Biochemist: Which surface does this minibinder cover? The target is a Deinococcus HTH marR-type domain-containing protein, or possibly one domain of it.

Target sequence: MISSRVMRGMQDELLEWDLSFSQITAMHQLRARAPMTVTQLSELTRLSVPAASHLVERLVKRGLAQRTENPENRREKLVDLTDAGRDIVGRMDSEFVRAYVTAFQGLHLDTVQAATHHLQRVLDELEPIYSCQEHP

Starting binder: PSGEEELKTAIRQFLLFLLLLLQEIIKAREENGGEIDAEELEEIVRSTIKRLKKKGIDVFEAFFVLASQ

Computed backbone of the complex, before any changes:
């Protein structure tokens, strides 16, 4: 019930804006660090430069991103979000946050405590995140 | 560079997000007599996302990798 409402809301937002997950990820990076070059975006998104260029082109065609002159290098334009692009990212962030607020609002405290204990064990068993040796 | 390794990384990052989130919820509820409202939860969720971002973990990216499966 709750999970299906969250999934439905997220799917509706993605379908409404016809955005891929790669595009949403790139838009988050642009909101955080723009203006930037396509090369810089490719590094942040782990895309090839041609793939990042194609992604930016699609965002520009949809009015979600724009290219501007680079005063330090006229051969390499800067990419930034438009106001429409910023609005979409902000709305997606708010929907993500709202989904977790809704999901956790109704949990009993002892349920949360039990889940936390077992989740810690799951993380410990999957693979050490750090290189430091555990000691007794 | 397999999609399988990217998926494993996203799983670990998302589980870490859940762990830190739950820990903060417990802390806040213990300080507030077991209760927590939607505004407190929103602040906790947003602050947890920010903490992980400072450590190089983008929770939104991890979520979108998982949702695309």
């Amino acid at each position: 019930m709750i999970s299906s409402r969250v999934m439905r809301g997220m799917q509706d937002e993605l379908l409404e804006w016809d955005l891929s997950f790669s595009q949403i990820t790139a838009m988050h990076q642009l909101r955080a660090r723009a203006p930037m070059t396509v090369t810089q975006l490719s590094e942040l998104t782990r895309l090839s430069v041609p793939a990042a260029s194609h992604l930016v082109e699609r965002l520009v065609k949809r009015g979600l991103a724009q290219r501007t002159e680079n005063p330090e290098n006229r051969r390499e334009k800067l990419v930034d979000l438009t106001d429409a692009g910023r609005d979409i990212v902000g709305r997606m962030d708010s929907e993500f946050v709202r989904a977790y607020v809704t999901a956790f609002q109704g949990l009993h405290l002892d349920t949360v405590q039990a889940a936390t204990h077992h989740l810690q064990r799951v993380l410990d068993e999957l693979e050490p995140i750090y290189s430091c040796q555990e000691h007794p | 560079p397999s999609g399988e390794e990217e998926l494993k990384t996203a799983i670990r990052q998302f589980l870490l997000f859940l762990l830190l989130l739950l820990q903060e919820i417990i802390k806040a509820r213990e300080e507030n007599g077991g209760e927590i409202d939607a505004e407190e939860l929103e602040e906790i969720v947003r602050s947890t996302i920010k903490r992980l971002k400072k450590k190089g973990i983008d929770v939104f990216e991890a979520f979108f990798v998982l949702a695309s499966q």

Structural biologist: A largely hydrophobic, helical one. The binder's first helix lies along the target's Phe104, Val112, Leu119 and Leu123, its second over Val97 and Tyr100, and its third against Phe21, His28 and Phe96. All structures and outcomes here come from computational predictions assessed at the interface, not from measurement.

Biochemist: How does a candidate with Leu18Phe, Glu30Arg and Phe63Arg fare?

Structural biologist: It is predicted to bind worse and is dropped. In the first helix, Phe18 settles against the target's Tyr100, while position 30 still only grazes Gln113. In the third, Arg63 trades the target's Met10 for a salt bridge with Asp93. Charge beside a greasy patch may be costly, but no edit is isolated.

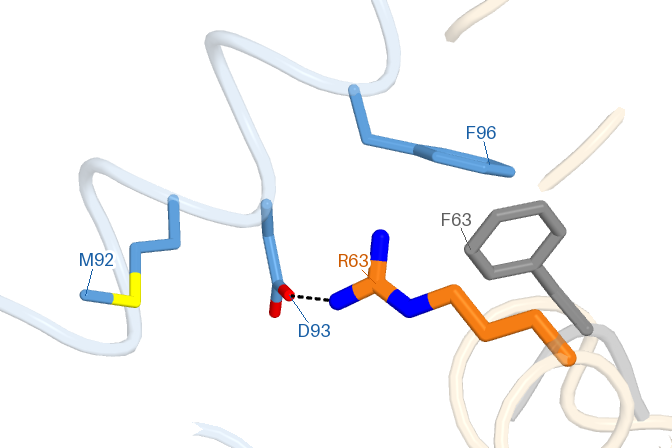
Phe63Arg near the target's Asp93 and Phe96, with the old side chain gray (overlaid on the new pose), the new one orange and target residues blue. In every panel, a dashed line is a polar contact in that particular model; a bond that most other predictions lack is treated as absent in the text.

Biochemist: What about Arg29Gln with Val45Ile?

Structural biologist: The pair outperforms the start in silico and becomes the working design. Gln29, in the first helix, preserves arginine's hydrogen bond to the target's Leu107 backbone. Ile45, in the second, keeps the target's Val97 and Tyr100 and also reaches Val101. Fuller hydrophobic packing may help, though either edit could be responsible.

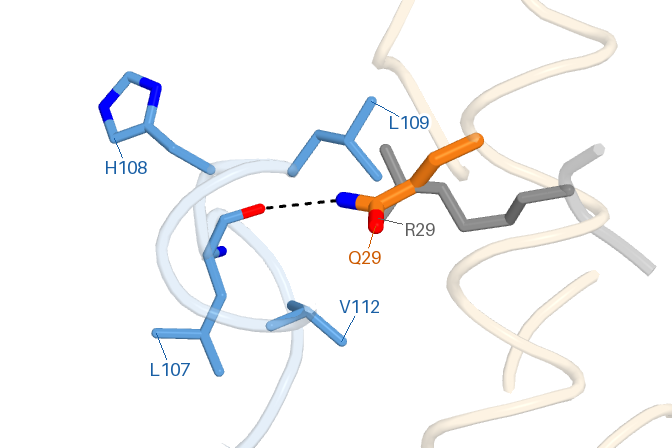
Arg29Gln beside the target's Leu107 and Leu109.

Biochemist: Leu16Ala and Leu22Tyr, in the first helix?

Structural biologist: That candidate is a poorer predicted binder, so neither stays. Position 16 hardly meets the target either way. Tyr22 retains leucine's contacts around the target's Phe104 and adds Leu119, but the binder's Leu19 loses Gln120. The bulky ring may crowd this site.

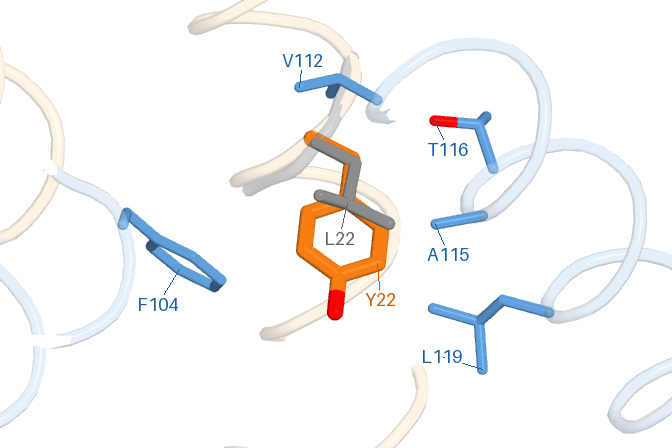
Leu22Tyr among the target's Phe104, Val112, Thr116 and Leu119.

Biochemist: And Phe64Leu, in the third helix?

Structural biologist: It is predicted to be advantageous and joins the working design. Leucine keeps the target's Phe21 and His28 but gives up Met10 and Ile24, so the contacts don't explain the gain.

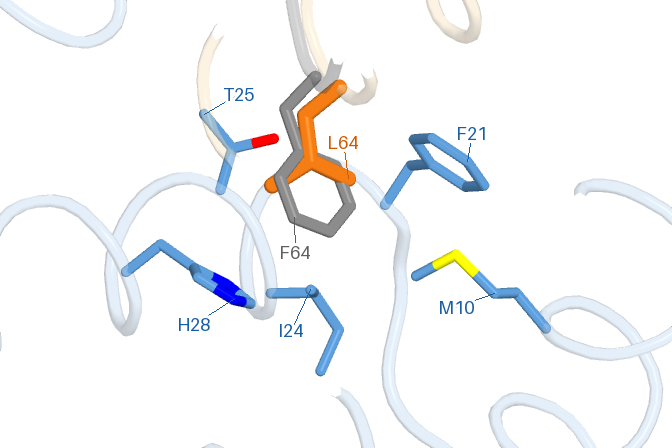
Phe64Leu near the target's Met10, Phe21, Ile24 and His28.

Biochemist: What does Phe63Ala do next door?

Structural biologist: It is predicted to be tolerated, without gain, and isn't adopted. Alanine loses the target's Val6, Met7 and Met10, retaining only Phe96. The ring appears dispensable despite its broad contact.

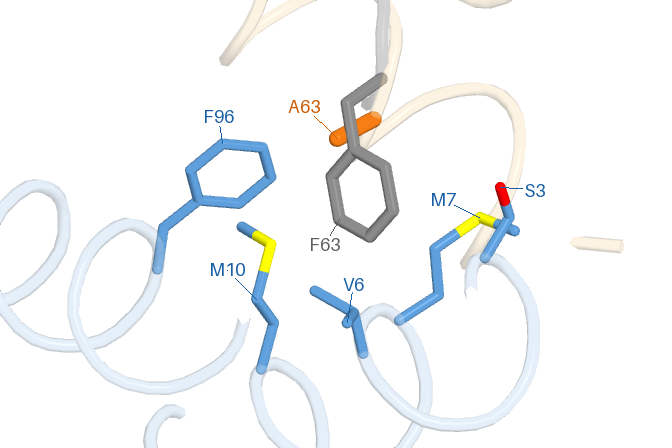
Phe63Ala facing the target's Val6, Met7, Met10 and Phe96.

Biochemist: Glu6Arg with Thr9Lys, early in the first helix?

Structural biologist: Predicted binding is about level, so the working design stands. Glu6's salt bridge with the target's Arg46 gives way to neighboring positive charges, and position 9 has no lasting contact either way. That bridge seems to contribute little.

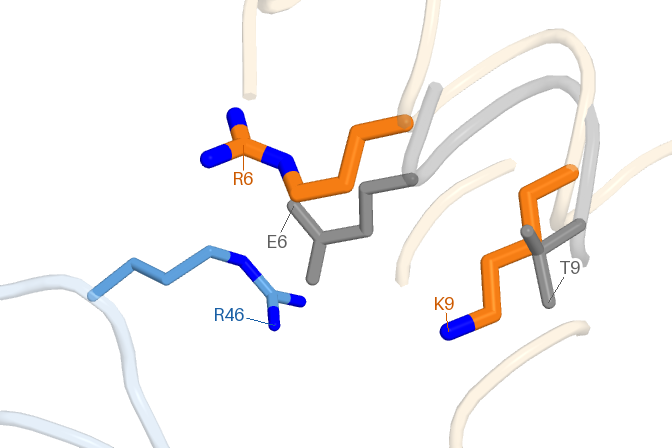
Glu6Arg and Thr9Lys, with the target's Arg46.

Biochemist: How about Ile26Phe, Leu64Tyr and Ser68Asp?

Structural biologist: They make no real difference in silico and are left out. Phe26, in the first helix, keeps the target's Leu109 and Gln113 but loses Val112 and Thr116. Tyr64 exchanges the target's Phe21 for Ile24, and Asp68, near the binder's end, makes no stable contact. Gains and losses could be cancelling.

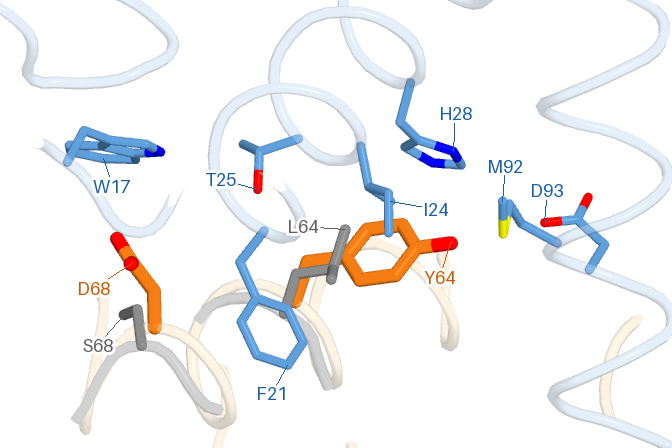
Leu64Tyr and Ser68Asp, with the target's Phe21, Ile24 and His28.

Biochemist: Leu18Met on its own?

Structural biologist: It is predicted to be neutral, and leucine stays. Flexible methionine rests against the target's Tyr100 and Phe104, which leucine only brushes, yet the closer contact brings no evident benefit.

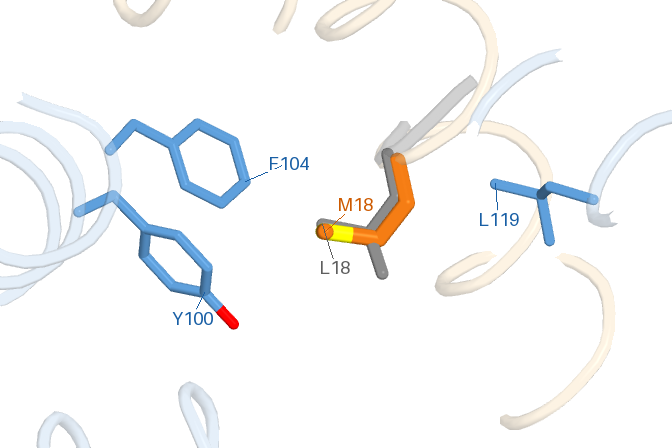
Leu18Met beside the target's Tyr100, Phe104 and Leu119.

Biochemist: What happens with Phe60Lys, in the third helix?

Structural biologist: The candidate matches the working design in silico without replacing it. Lysine still lies against the target's His28 and Phe96 and now forms a salt bridge with Asp93. Its long hydrocarbon stem plausibly substitutes for the ring.

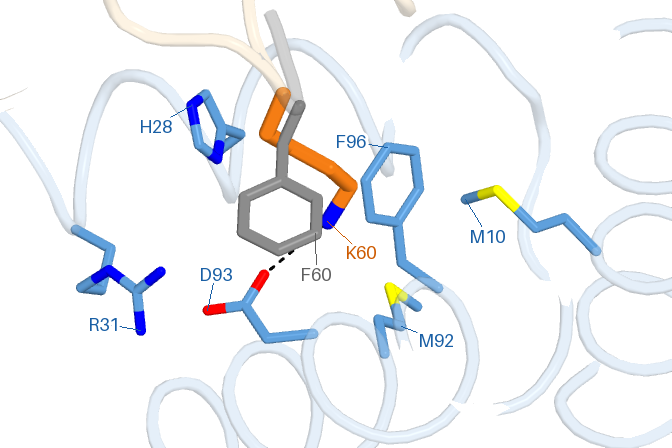
Phe60Lys near the target's His28, Asp93 and Phe96.

Biochemist: And Leu22Glu?

Structural biologist: Predicted to be tolerated, but no better, so it isn't kept. Glutamate holds on to the target's Phe104 and Val112, loses Ala115, and hydrogen-bonds to Thr116, including its backbone. Those bonds may offset the cost of placing charge there.

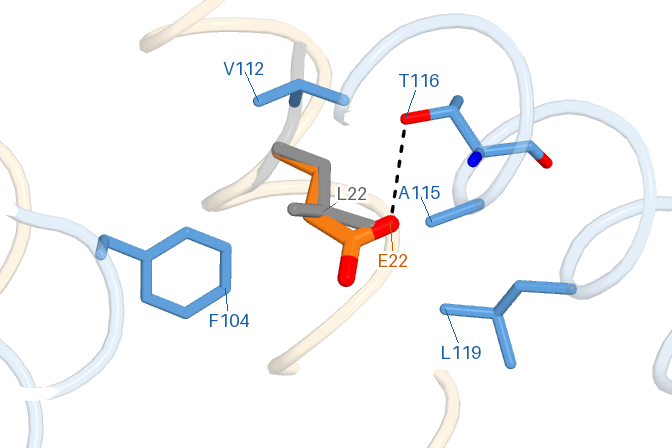
Leu22Glu among the target's Phe104, Val112 and Thr116.

Biochemist: What about Leu15Phe, Leu18Pro and Leu19Ile?

Structural biologist: Together they are predicted to be severely damaging and are discarded. Phe15 shifts from the target's Leu123 to Val122 and Leu126, Pro18 meets Leu119, and Ile19 keeps leucine's partners. The binder's Phe14 also loses the target's Phe96 and Tyr100. Proline lacks the backbone hydrogen a helix needs, making it a plausible but unproven cause.

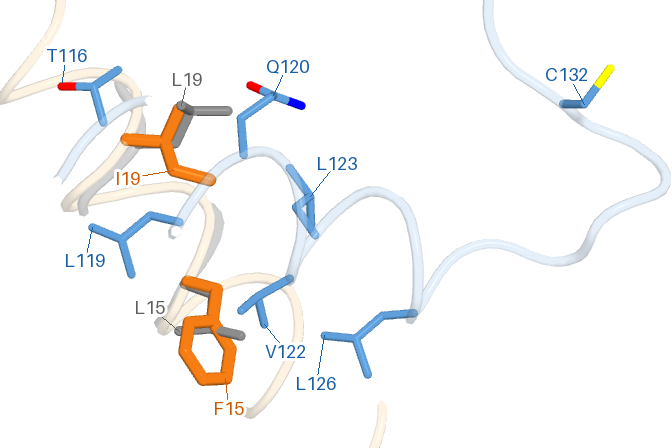
Leu19Ile and Leu15Phe along the target's Leu119, Leu123 and Leu126.

Biochemist: Glu6Ser, Ile45Asn and Ile49Val?

Structural biologist: This candidate underperforms in silico and is set aside. Ser6 loses the bridge to the target's Arg46. In the second helix, Asn45 leaves the target's Tyr100 and Val101 and hydrogen-bonds to Ser94 and the Arg98 backbone, while Val49 moves from Phe96 to Val97. Polar bonds may be poor compensation for that hydrophobic packing.

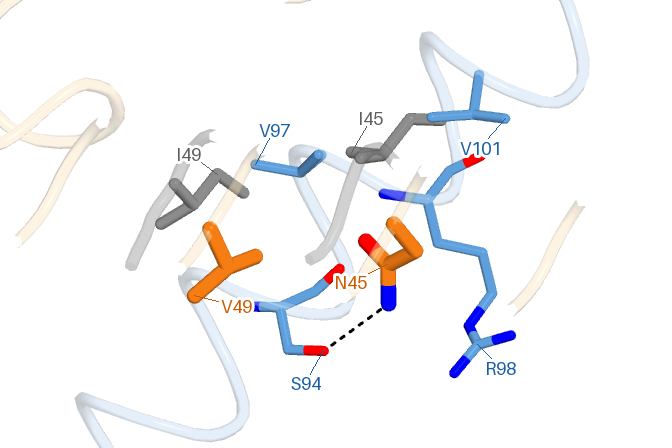
Ile45Asn and Ile49Val near the target's Ser94, Val97 and Arg98, with the old binder overlaid on the new pose.

Biochemist: How do Asp37Thr, Phe60Met and Leu64Tyr fare?

Structural biologist: They give a better predicted binder, which becomes the working design. Thr37, in a loop, just reaches the target's Gln105. Met60 keeps the target's His28 and Phe96 but loses Asp93, and Tyr64 adds Met10 and Ile24 to leucine's contacts. The binder's Asp58 and Glu61 gain hydrogen bonds to the target's His28 and Gln29, respectively. Tyr64 also appeared in a neutral candidate, so the benefit may depend on its companions.

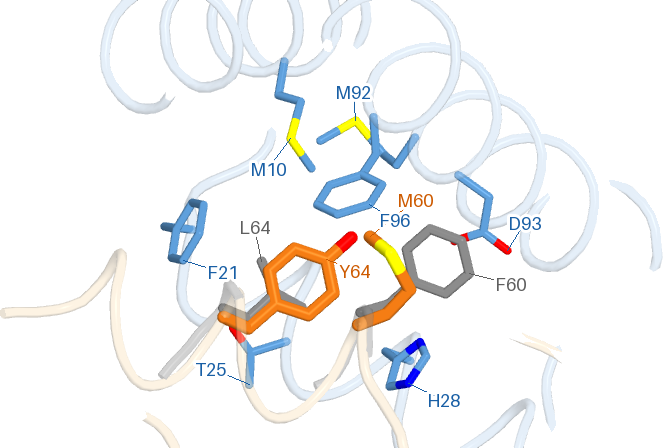
Leu64Tyr and Phe60Met near the target's Met10, Phe21, His28 and Phe96.

Biochemist: What about Leu15Arg, Glu42Asp and Glu61Arg?

Structural biologist: That set is predicted to bind far worse and isn't retained. Arg15 loses the target's Leu119 and brings charge against Val122 and Leu123. The shorter Asp42, in the second helix, only skims the target's Val97. Arg61, in the third, forfeits the hydrogen bond to the target's Gln29 and the salt bridge with Arg33. Any of these could contribute.

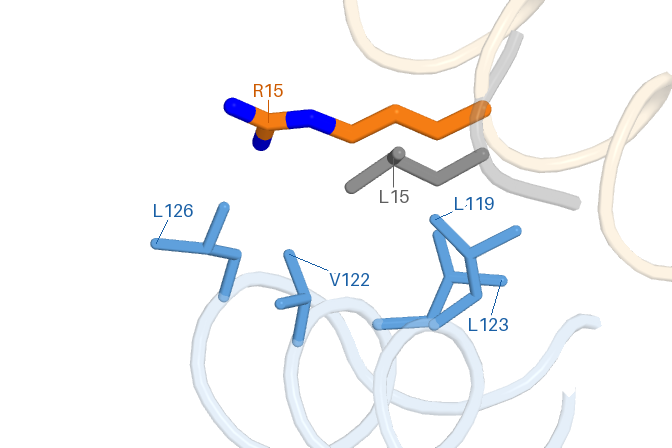
Leu15Arg beside the target's Leu119, Val122 and Leu123.

Biochemist: Ile45Phe with Arg46Gly?

Structural biologist: The pair underperforms badly in silico and is dropped. Phe45 additionally reaches the target's Phe104, but Gly46 loses Val97. So does the binder's Glu42, while its Phe17 and Ile49 lose the target's Phe96. An oversized ring, a helix-loosening glycine or both may unseat the second helix.

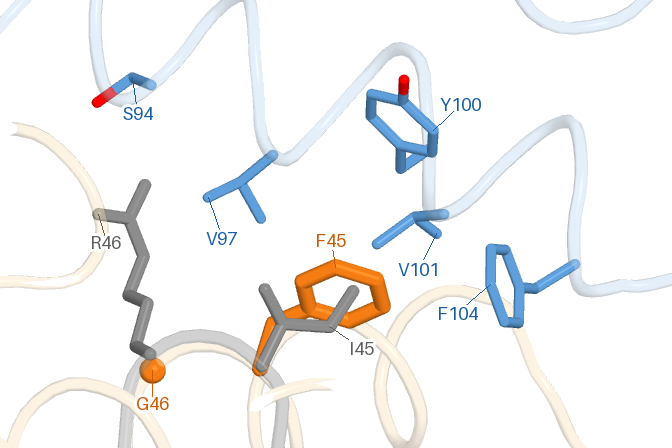
Ile45Phe and Arg46Gly over the target's Val97, Tyr100 and Phe104.

Biochemist: And Ser68Ala?

Structural biologist: Predicted binding is essentially unchanged, and serine stays. It only grazes the target's Phe21, and alanine makes no lasting contact, so little seems at stake.

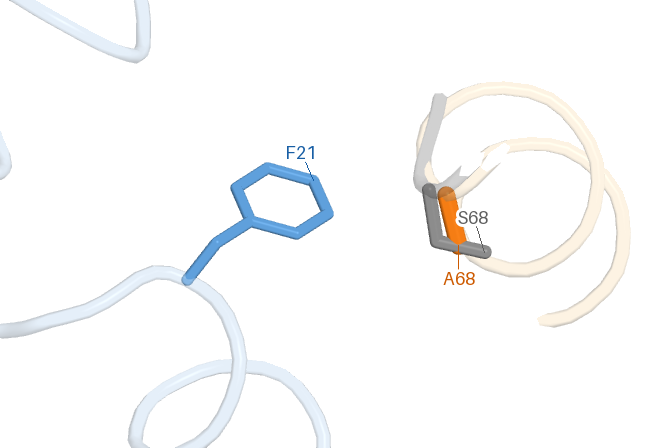
Ser68Ala, with the target's Phe21.

Biochemist: Which design comes out best overall?

Structural biologist: The one carrying Arg29Gln, Asp37Thr, Val45Ile, Phe60Met and Phe64Tyr relative to the start. It is a far better predicted binder, with a confidently modelled interface.

Final binder: PSGEEELKTAIRQFLLFLLLLLQEIIKAQEENGGEITAEELEEIIRSTIKRLKKKGIDVMEAFYVLASQ

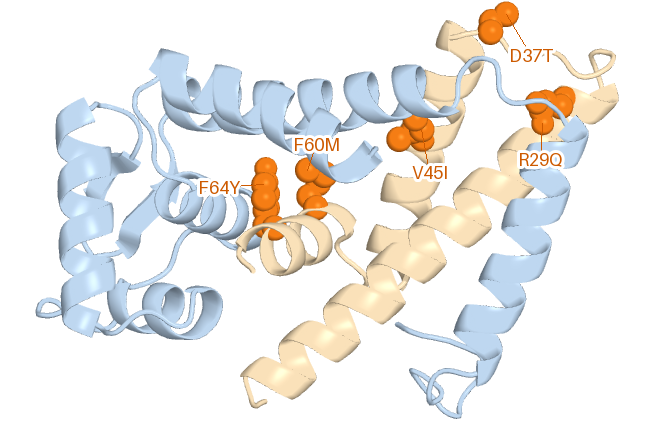
The final complex, with the target pale blue, the binder pale orange and side chains that differ from the start as orange spheres.

Biochemist: So what does this target want from a binder?

Structural biologist: The predictions favor a hydrophobic face on well-formed helices. The binder's Leu15 and Leu19 cover the target's Leu119 and Leu123, while Leu22, Ile25 and Ile26 cover the patch around Phe104 and Val112. The binder's Phe14 and a medium-sized aliphatic residue such as Ile45 suit the target's stretch from Phe96 to Val101. In the third helix, the favored combination is Met60 and Tyr64 around the target's His28, though leucine also serves at 64. At the edges, the binder's Gln29 offers a hydrogen bond and Glu61 a negative charge facing the target's Arg33.

Binder positions 6, 9 and 68 look permissive, 63 accepts alanine, and 22 and 60 accept a charge that finds a polar partner. On the evidence of combined edits, the predictions disfavor proline or glycine within the contacting helices, aromatic bulk at 22 or 45, asparagine at 45, and arginine at 15, 61 or 63.